# A minibinder for the helices and chain ends of whitefly THEP1

A surface that mixes charged, polar and greasy side chains is an awkward thing to bind. Covering its hydrocarbon is favorable, but every polar group stripped of water along the way needs a new partner. That was the problem posed to a 63-residue minibinder by a patch of helices and loops on the nucleoside-triphosphatase THEP1 of the whitefly Bemisia tabaci.

Target sequence: MPVSSIISFFLFCLGVGKTTLTKKICERLRTNRIKIQGFYTEEKREHGSRIGFDVVSLDGKRGPLARITSQQCGNFPKVGKYAVDIQAFESIALPILNNLQGSPVLILDEIGKMELYSNKFKQKVSEIFRNSETVILATIPSRPMPVVDSLRKLPSAKIFTLSVQNRDDLEDEVMTHLMAPLATT

Starting binder: MVIDVGDYKVIITENRARENGRDVTVYAIFIRRKGSDLYNPLAKIIFDADGRFLRAERLKAIQ

Folding the sequences together gives this model.
């Protein structure tokens, strides 16, 4: 029996359909009785029009990540036409990141421009990725971003670039790579 | 790598990882019945950065 530490794996997905893939992977991890923590983002629509995005924790808590800019969003940072509600995002995301289990998969959809307006989230992500015992599936933007680019260069990082042509094939591949570090002796 | 064996797929993954501050290559071996989403882990085989065998570990299903 080895006495060495378990090695963490960081799986990054970018491209078309990354949230859909993430949700499918979460369902498959639960089928395999894997405990999971984290959050994902969803479009928020009214009458067929996208008005923003929500952050949804895997245990079902939901809050706004961003909304179309309005008078109530005065000091909120902006991404395109959306005002980012940093405090609401933090109320969902930070409790999760502050109470990680040693063995669960951590799901982060997305480590992106909106989420990284939270300096607390940015700091916590950096701390977690330095922890060699954490298995993480994260989605990231396709466009270059310095913080994200440094995470992609980590030795344990594996990058999956999704396209319309490959995303069904990548679902099985992502699932298989997640299972490898989760198996115990 | 995926190998078809009757009603099963034998799935072998290759991952780079770090172990005690050293780079290693880890091969994990699973078996999955065709049509099932259940991954049954069998073994993990670990090599050092120079390709030398370090150890093999029998795996148990995650509970």
């Amino acid at each position: 029996m080895p006495v060495s530490s378990i090695i963490s794996f960081f799986l990054f997905c970018l491209g078309v359909g990354k949230t859909t893939l993430t949700k499918k992977i979460c369902e498959r991890l639960r089928t395999n009785r894997i405990k999971i923590q984290g959050f994902y983002t969803e479009e928020k629509r009214e009458h067929g029009s996208r008005i923003g995005f929500d952050v949804v924790s895997l245990d079902g808590k939901r809050g706004p990540l961003a909304r179309i800019t309005s008078q109530q969003c005065g000091n909120f940072p902006k991404v395109g036409k959306y005002a980012v509600d940093i405090q609401a995002f933090e109320s969902i995301a930070l409790p999760i990141l502050n109470n990680l289990q040693g063995s669960p998969v951590l799901i982060l959809d997305e480590i992106g421009k909106m989420e990284l307006y939270s300096n607390k989230f940015k700091q916590k992500v950096s701390e977690i990725f330095r922890n060699s015992e954490t298995v993480i599936l994260a989605t990231i933007p396709s466009r270059p971003m310095p913080v994200v680019d440094s995470l992609r260069k980590l030795p344990s990082a594996k990058i999956f670039t999704l396209s319309v042509q490959n995303r069904d094939d990548l679902e099985d591949e992502v699932m298989t790579h997640l299972m490898a570090p989760l198996a115990t002796t | 790598m995926v190998i078809d064996v009757g009603d099963y797929k034998v799935i072998i993954t290759e991952n780079r990882a770090r172990e005690n501050g050293r780079d290693v290559t880890v091969y994990a071996i699973f078996i999955r019945r065709k049509g099932s989403d259940l991954y049954n882990p069998l073994a993990k085989i670990i090599f050092d950065a120079d390709g030398r065998f370090l150890r093999a570990e029998r795996l148990k299903a995650i509970q």

The structures and binding effects described here, however plausible, were computed and not measured. Each design was made from the best design so far, initially the starting binder, which had no reliably modelled position on the target.

## The binder's second strand and C-terminal end

The E57->R/K60->R variant, modelled with the target, seemed no different as a binder from the starting design. One swap reversed a charge on the fifth strand, and the other kept a positive charge in the tail beyond it. Neither binder could be placed with confidence, so there were no contacts to interpret, and the swaps were dropped.

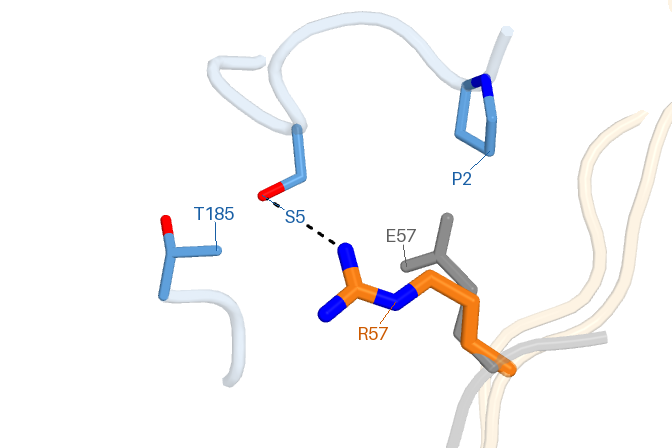
The E57->R swap, with the old side chain in gray, the new one in orange, and target residues P2, S5 and T185 in blue. Each close-up shows one of several predicted models, with close polar atoms joined by dashes; some don't hold up in repeat predictions, and the text doesn't count them.

For E19->S, predicted affinity stayed level. Trading an acid on the second strand for a small hydroxyl left the binder's placement as uncertain as before, and the glutamate stayed.

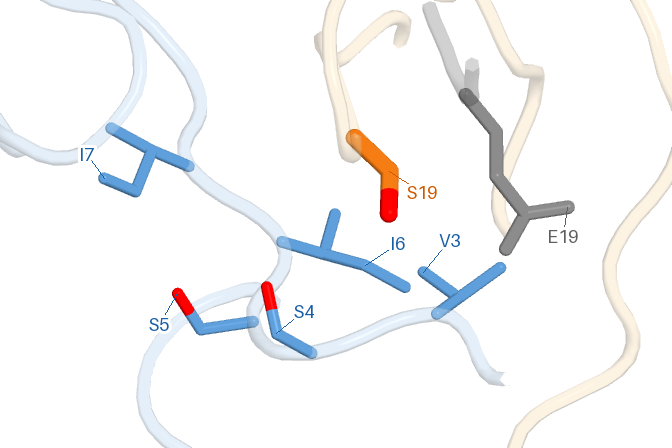
E19->S beside target residues V3 through I7.

With L59->P, computed binding was unaffected. Proline restricts the backbone and removes an amide hydrogen, but putting it in the tail produced no settled complex, and it was not kept.

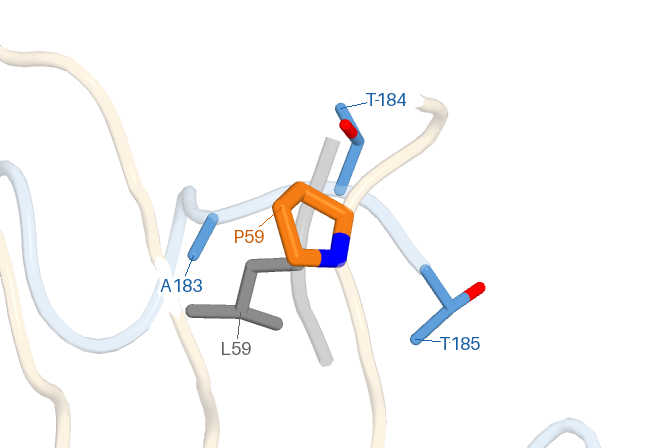
L59->P with target residues A183, T184 and T185.

Compared with the starting design, the binder carrying R32->T/L59->K showed a loss of predicted affinity. It gave up a positive charge on the third strand and gained one in the tail, at the cost of a leucine. With no trustworthy complex on either side, the loss could not be assigned to a contact or to either swap. Both were discarded.

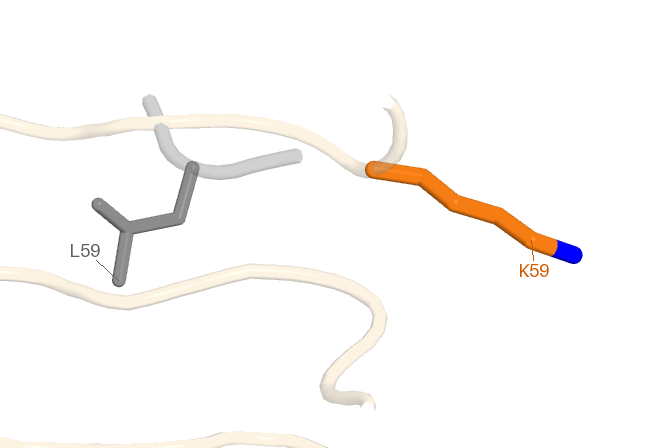
L59->K, with the old binder laid onto the new pose and no target residue near enough to draw.

I62->F made predicted binding stronger. There was now a credible complex, in which binder F62 lay against target I34, M179 and L182. These side chains offer a nonpolar patch, and the broad phenyl ring probably covered it better than a branched isoleucine could. This became the best design so far.

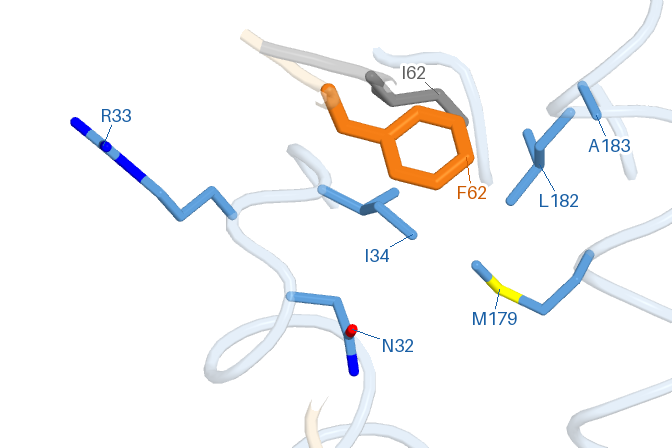
I62->F among target residues including I34, M179 and L182.

With L59->F/Q63->E in place, modelled binding was weaker than for the best design so far. Binder L59 had rested on target A183, while binder Q63 only grazed target R33 and K35. An acid near those basic residues might have looked attractive, yet the binder lost its defined placement. Either the bulkier ring or the added charge could have been responsible, and neither was kept.

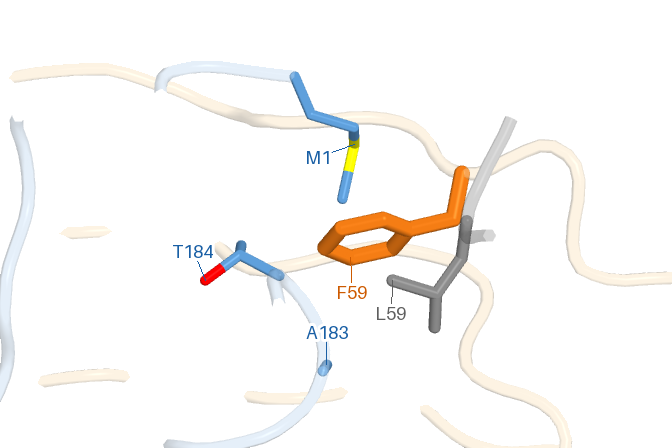
L59->F with target residues M1, A183 and T184.

The R18->K variant, modelled in the complex, appeared to bind about as well as the best design so far. Binder R18, on the second strand, had shared a main-chain hydrogen bond with target S5, whereas the lysine merely brushed target V3 and S4. Elsewhere, binder K44 gained a hydrogen bond to the backbone of target T185. The changes may have offset each other, and the arginine stayed.

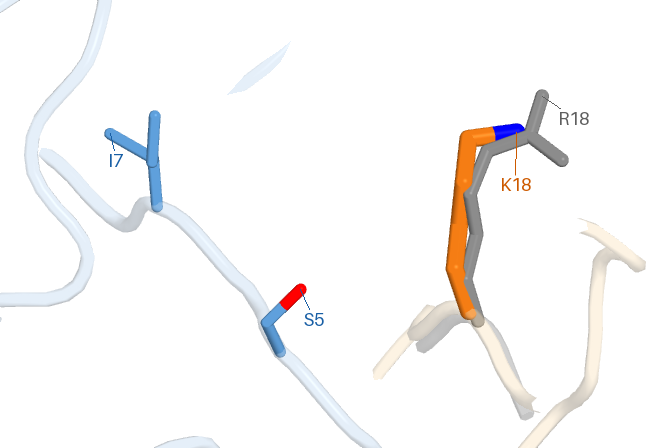
R18->K with target residues S5 and I7.

## Facing the target's helices

For Y39->N, predicted affinity fell steeply. Binder Y39, in the loop after the third strand, had made a backbone hydrogen bond to target N32 and packed against that residue, M175 and M179. With asparagine there, no dependable complex remained. Flexible methionines fit well around an aromatic face, and a short polar amide was presumably a poor substitute. The tyrosine was retained.

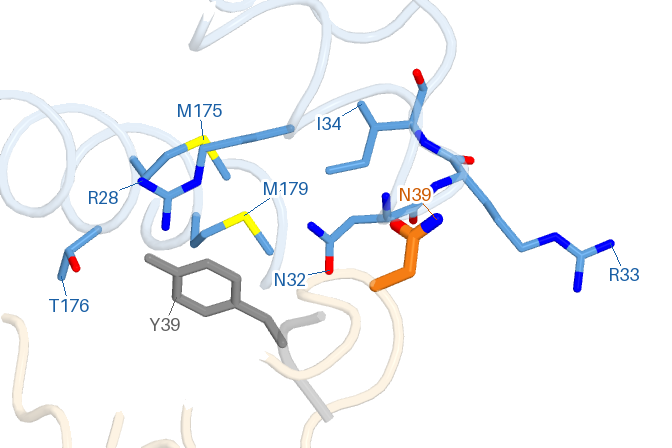
Y39->N laid onto the earlier design's pose, with target residues including N32, M175 and M179.

With R32->F, modelled binding suffered badly. Binder R32, on the third strand, had formed a salt bridge with target D172 while sitting close to the like charge of target R28. Phenylalanine removed the possible repulsion together with the salt bridge, and the binder could no longer be placed reliably. The ion pair seemed to be worth more than the repulsion cost, and the swap was rejected.

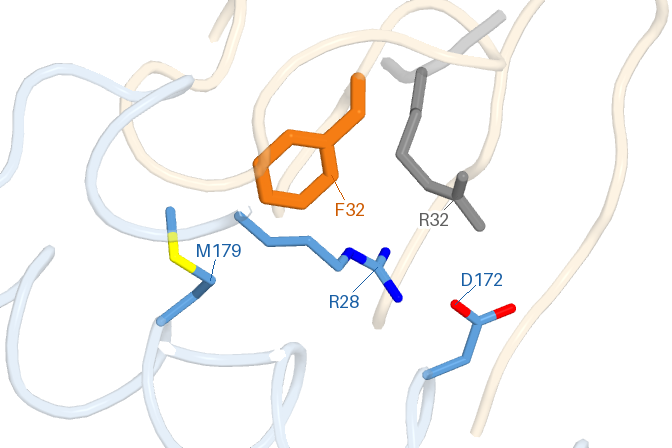
R32->F laid onto the earlier design's pose, with target residues R28, D172 and M179.

## Where the target's two ends meet

Compared with the best design so far, the binder carrying N15->Y showed a large gain in predicted affinity. On the second strand, binder N15 had touched target A180 and P181 and hydrogen-bonded to T184. Tyrosine gave up that bond but kept the packing and also reached target I7 and F9. The ring thus spanned nonpolar groups from the target's N-terminal loop and its last helix, which likely repaid the lost bond with buried hydrocarbon. Y15 was carried forward alongside F62.

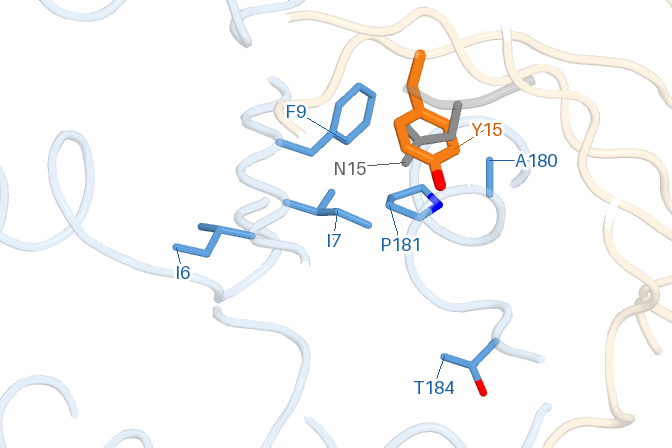
N15->Y with target residues including I7, F9, A180, P181 and T184.

Y15->N/K60->L made computed binding much weaker. The restored asparagine touched target F9 and A180 but missed I7 and P181. Binder K60 had shared a main-chain hydrogen bond with target T184 and leaned on T185, whereas leucine found no lasting contact. The whole binder shifted: its Y39 gained a hydrogen bond to target R28, but its Y39, P41 and E57 lost their packing on target T176, A183 and T185, respectively. Given the previous design, removing the tyrosine probably explained much of the loss, while the leucine's share was never isolated. Neither swap was kept.

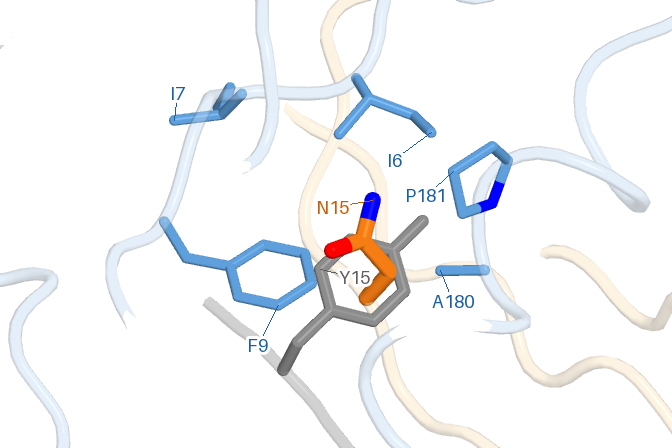
Y15->N with target residues I6, I7, F9, A180 and P181.

With K44->M/K60->R in place, predicted binding was stronger than for the best design so far. On the fourth strand, binder K44 had hydrogen-bonded to the backbone of target A183. Methionine instead settled against target V3, a natural partner for an uncharged, greasy chain. Binder R60 kept the lysine's main-chain bond to target T184 and its packing on T185.

The interface also adjusted farther away. Binder V2 and I11 came to rest on target D169 and D172, and binder T13 gained a hydrogen bond to target T176 as binder Y39 lost its own. Binder A28 and F30 came off target A180 and A183. The local change was more evident at position 44, but neither swap was tested alone, so the credit belonged to the pair. Both were carried forward.

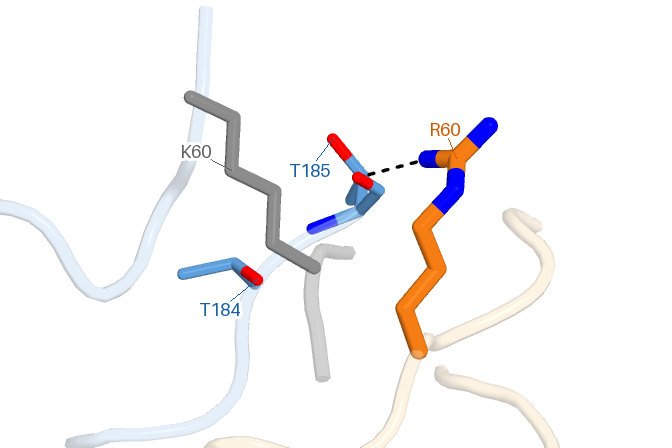
K60->R with target residues T184 and T185.

## Along the binder's second and third strands

The V24->L variant, modelled with the target, seemed neither a stronger nor a weaker binder. Binder V24, on the third strand, had only skimmed target V3, and leucine made no persistent contact. Binder I46 lost its packing on target V3, and binder R55 its hydrogen bond to the backbone of target M1, at no apparent cost. The valine stayed.

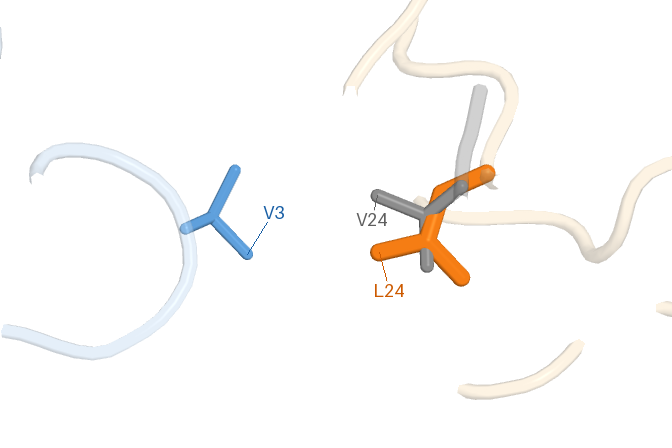
V24->L with target residue V3.

For R16->K, computed affinity held level. Although next in sequence to binder Y15, R16 had no stable partner on the target, as might be expected when neighbors on a strand point opposite ways. Lysine kept the charge and made only glancing contact with target F9. It was not adopted.

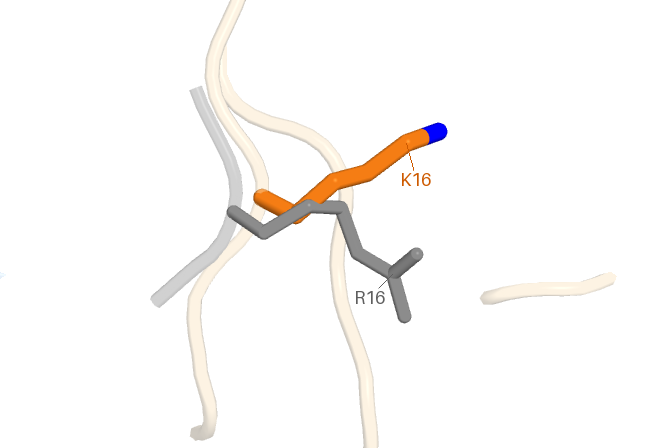
R16->K, with no target residue near enough to draw.

As for Y27->F, predicted binding was unaffected. Neither ring at this third-strand position engaged the target consistently, so the hydroxyl apparently had little to do at the interface. The bond from binder R55 to target M1 again disappeared without a penalty, and the swap was left behind.

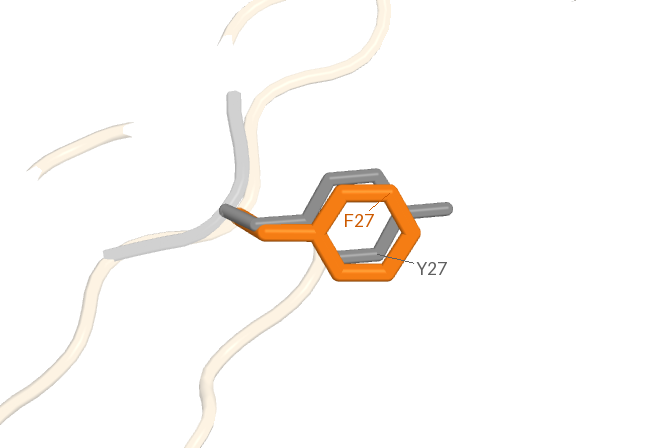
Y27->F, with no target residue within drawing range.

Relative to the best design so far, the binder carrying A17->M showed essentially no change in modelled affinity. Binder A17, on the second strand, had scarcely reached target V3, while the longer methionine lay against target I7. Meanwhile, binder I46 and R55 lost their contacts with target V3 and M1. The new packing may have been worth little, or simply replaced what was lost, and the alanine remained.

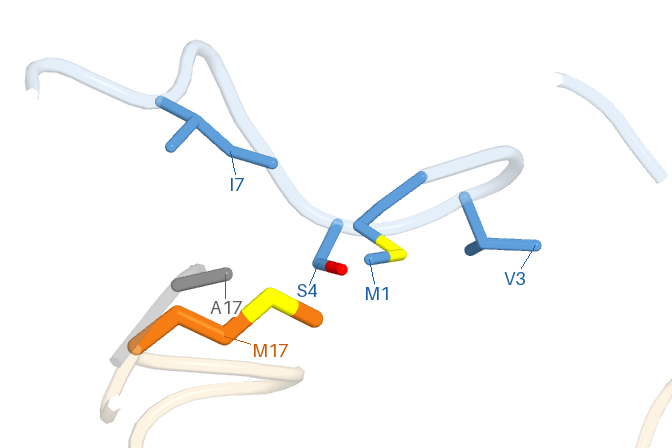
A17->M with target residues M1, V3, S4 and I7.

V24->W made predicted binding weaker. The indole found no steady partner in place of valine's light touch on target V3. Binder M44 gained packing on target T184, but binder E14 lost its backbone hydrogen bond to target H177, and binder I46 and E57 came away from target V3 and T185. Leucine had also cost the I46 contact without harm, so the larger ring more likely did its damage by unsettling the wider interface. It was discarded.

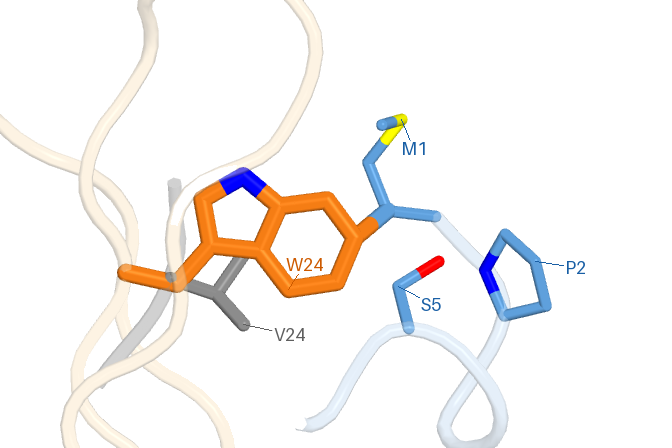
V24->W, with the old binder laid onto the new pose, near target residues M1, P2 and S5.

With R32->N in place, computed binding was far weaker than for the best design so far. Binder R32 had still been paired with target D172, close to target R28, and without it the complex again became uncertain. A small polar amide had now fared as poorly as an aromatic ring, which suggested that the position needed arginine's charge, its reach, or both. The arginine stayed.

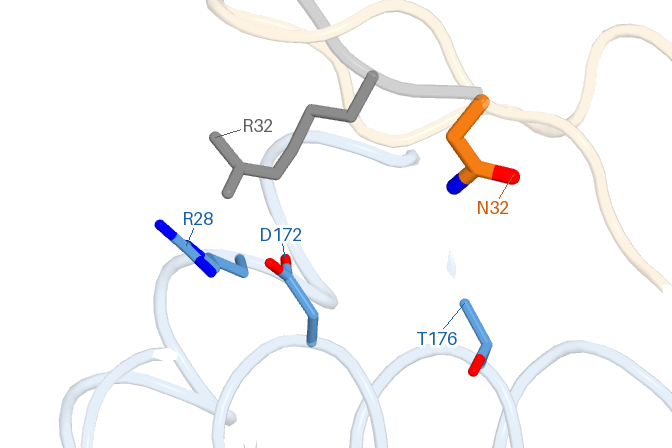
R32->N laid onto the earlier design's pose, with target residues R28, D172 and T176.

## The interface as a whole

The best design overall carried N15->Y/K44->M/K60->R/I62->F. It was predicted to bind far better than the starting binder, with a confidently modelled interface.

Final binder: MVIDVGDYKVIITEYRARENGRDVTVYAIFIRRKGSDLYNPLAMIIFDADGRFLRAERLRAFQ

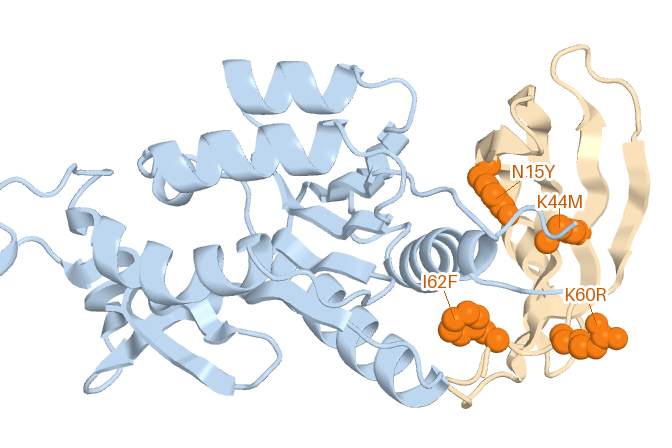
The whole final complex, with the target in pale blue, the binder in pale orange, and side chains that differ from the start as orange spheres.

The predictions favored aromatic side chains on the target's nonpolar patches. In the final model, binder Y15 bridged target F9 and A180, and binder F62 lay on target L182 and A183, having moved from its earlier contacts with I34 and M179. Binder Y39 covered target M175, T176 and M179 while hydrogen-bonding to R28 and D172, a double role suited to tyrosine. Binder F30 shared that helical surface, though it was never varied.

Around those rings, the models favored matched polar groups, above all a long positive side chain at binder position 32 opposite target D172. Binder D37 paired with target K24 and R28, and binder T13 bonded to target T176, both untested by swaps. Methionine at binder position 44 and arginine at 60 were favored together, with the tail held by a main-chain bond to target T184 and by binder L59 lying on target A183 and T185.

The predictions argued against short polar residues at binder positions 15 and 39, a neutral residue at 32, and a very bulky ring at 24. The swaps tried at binder positions 16, 17, 18 and 27 offered no expected gain in affinity.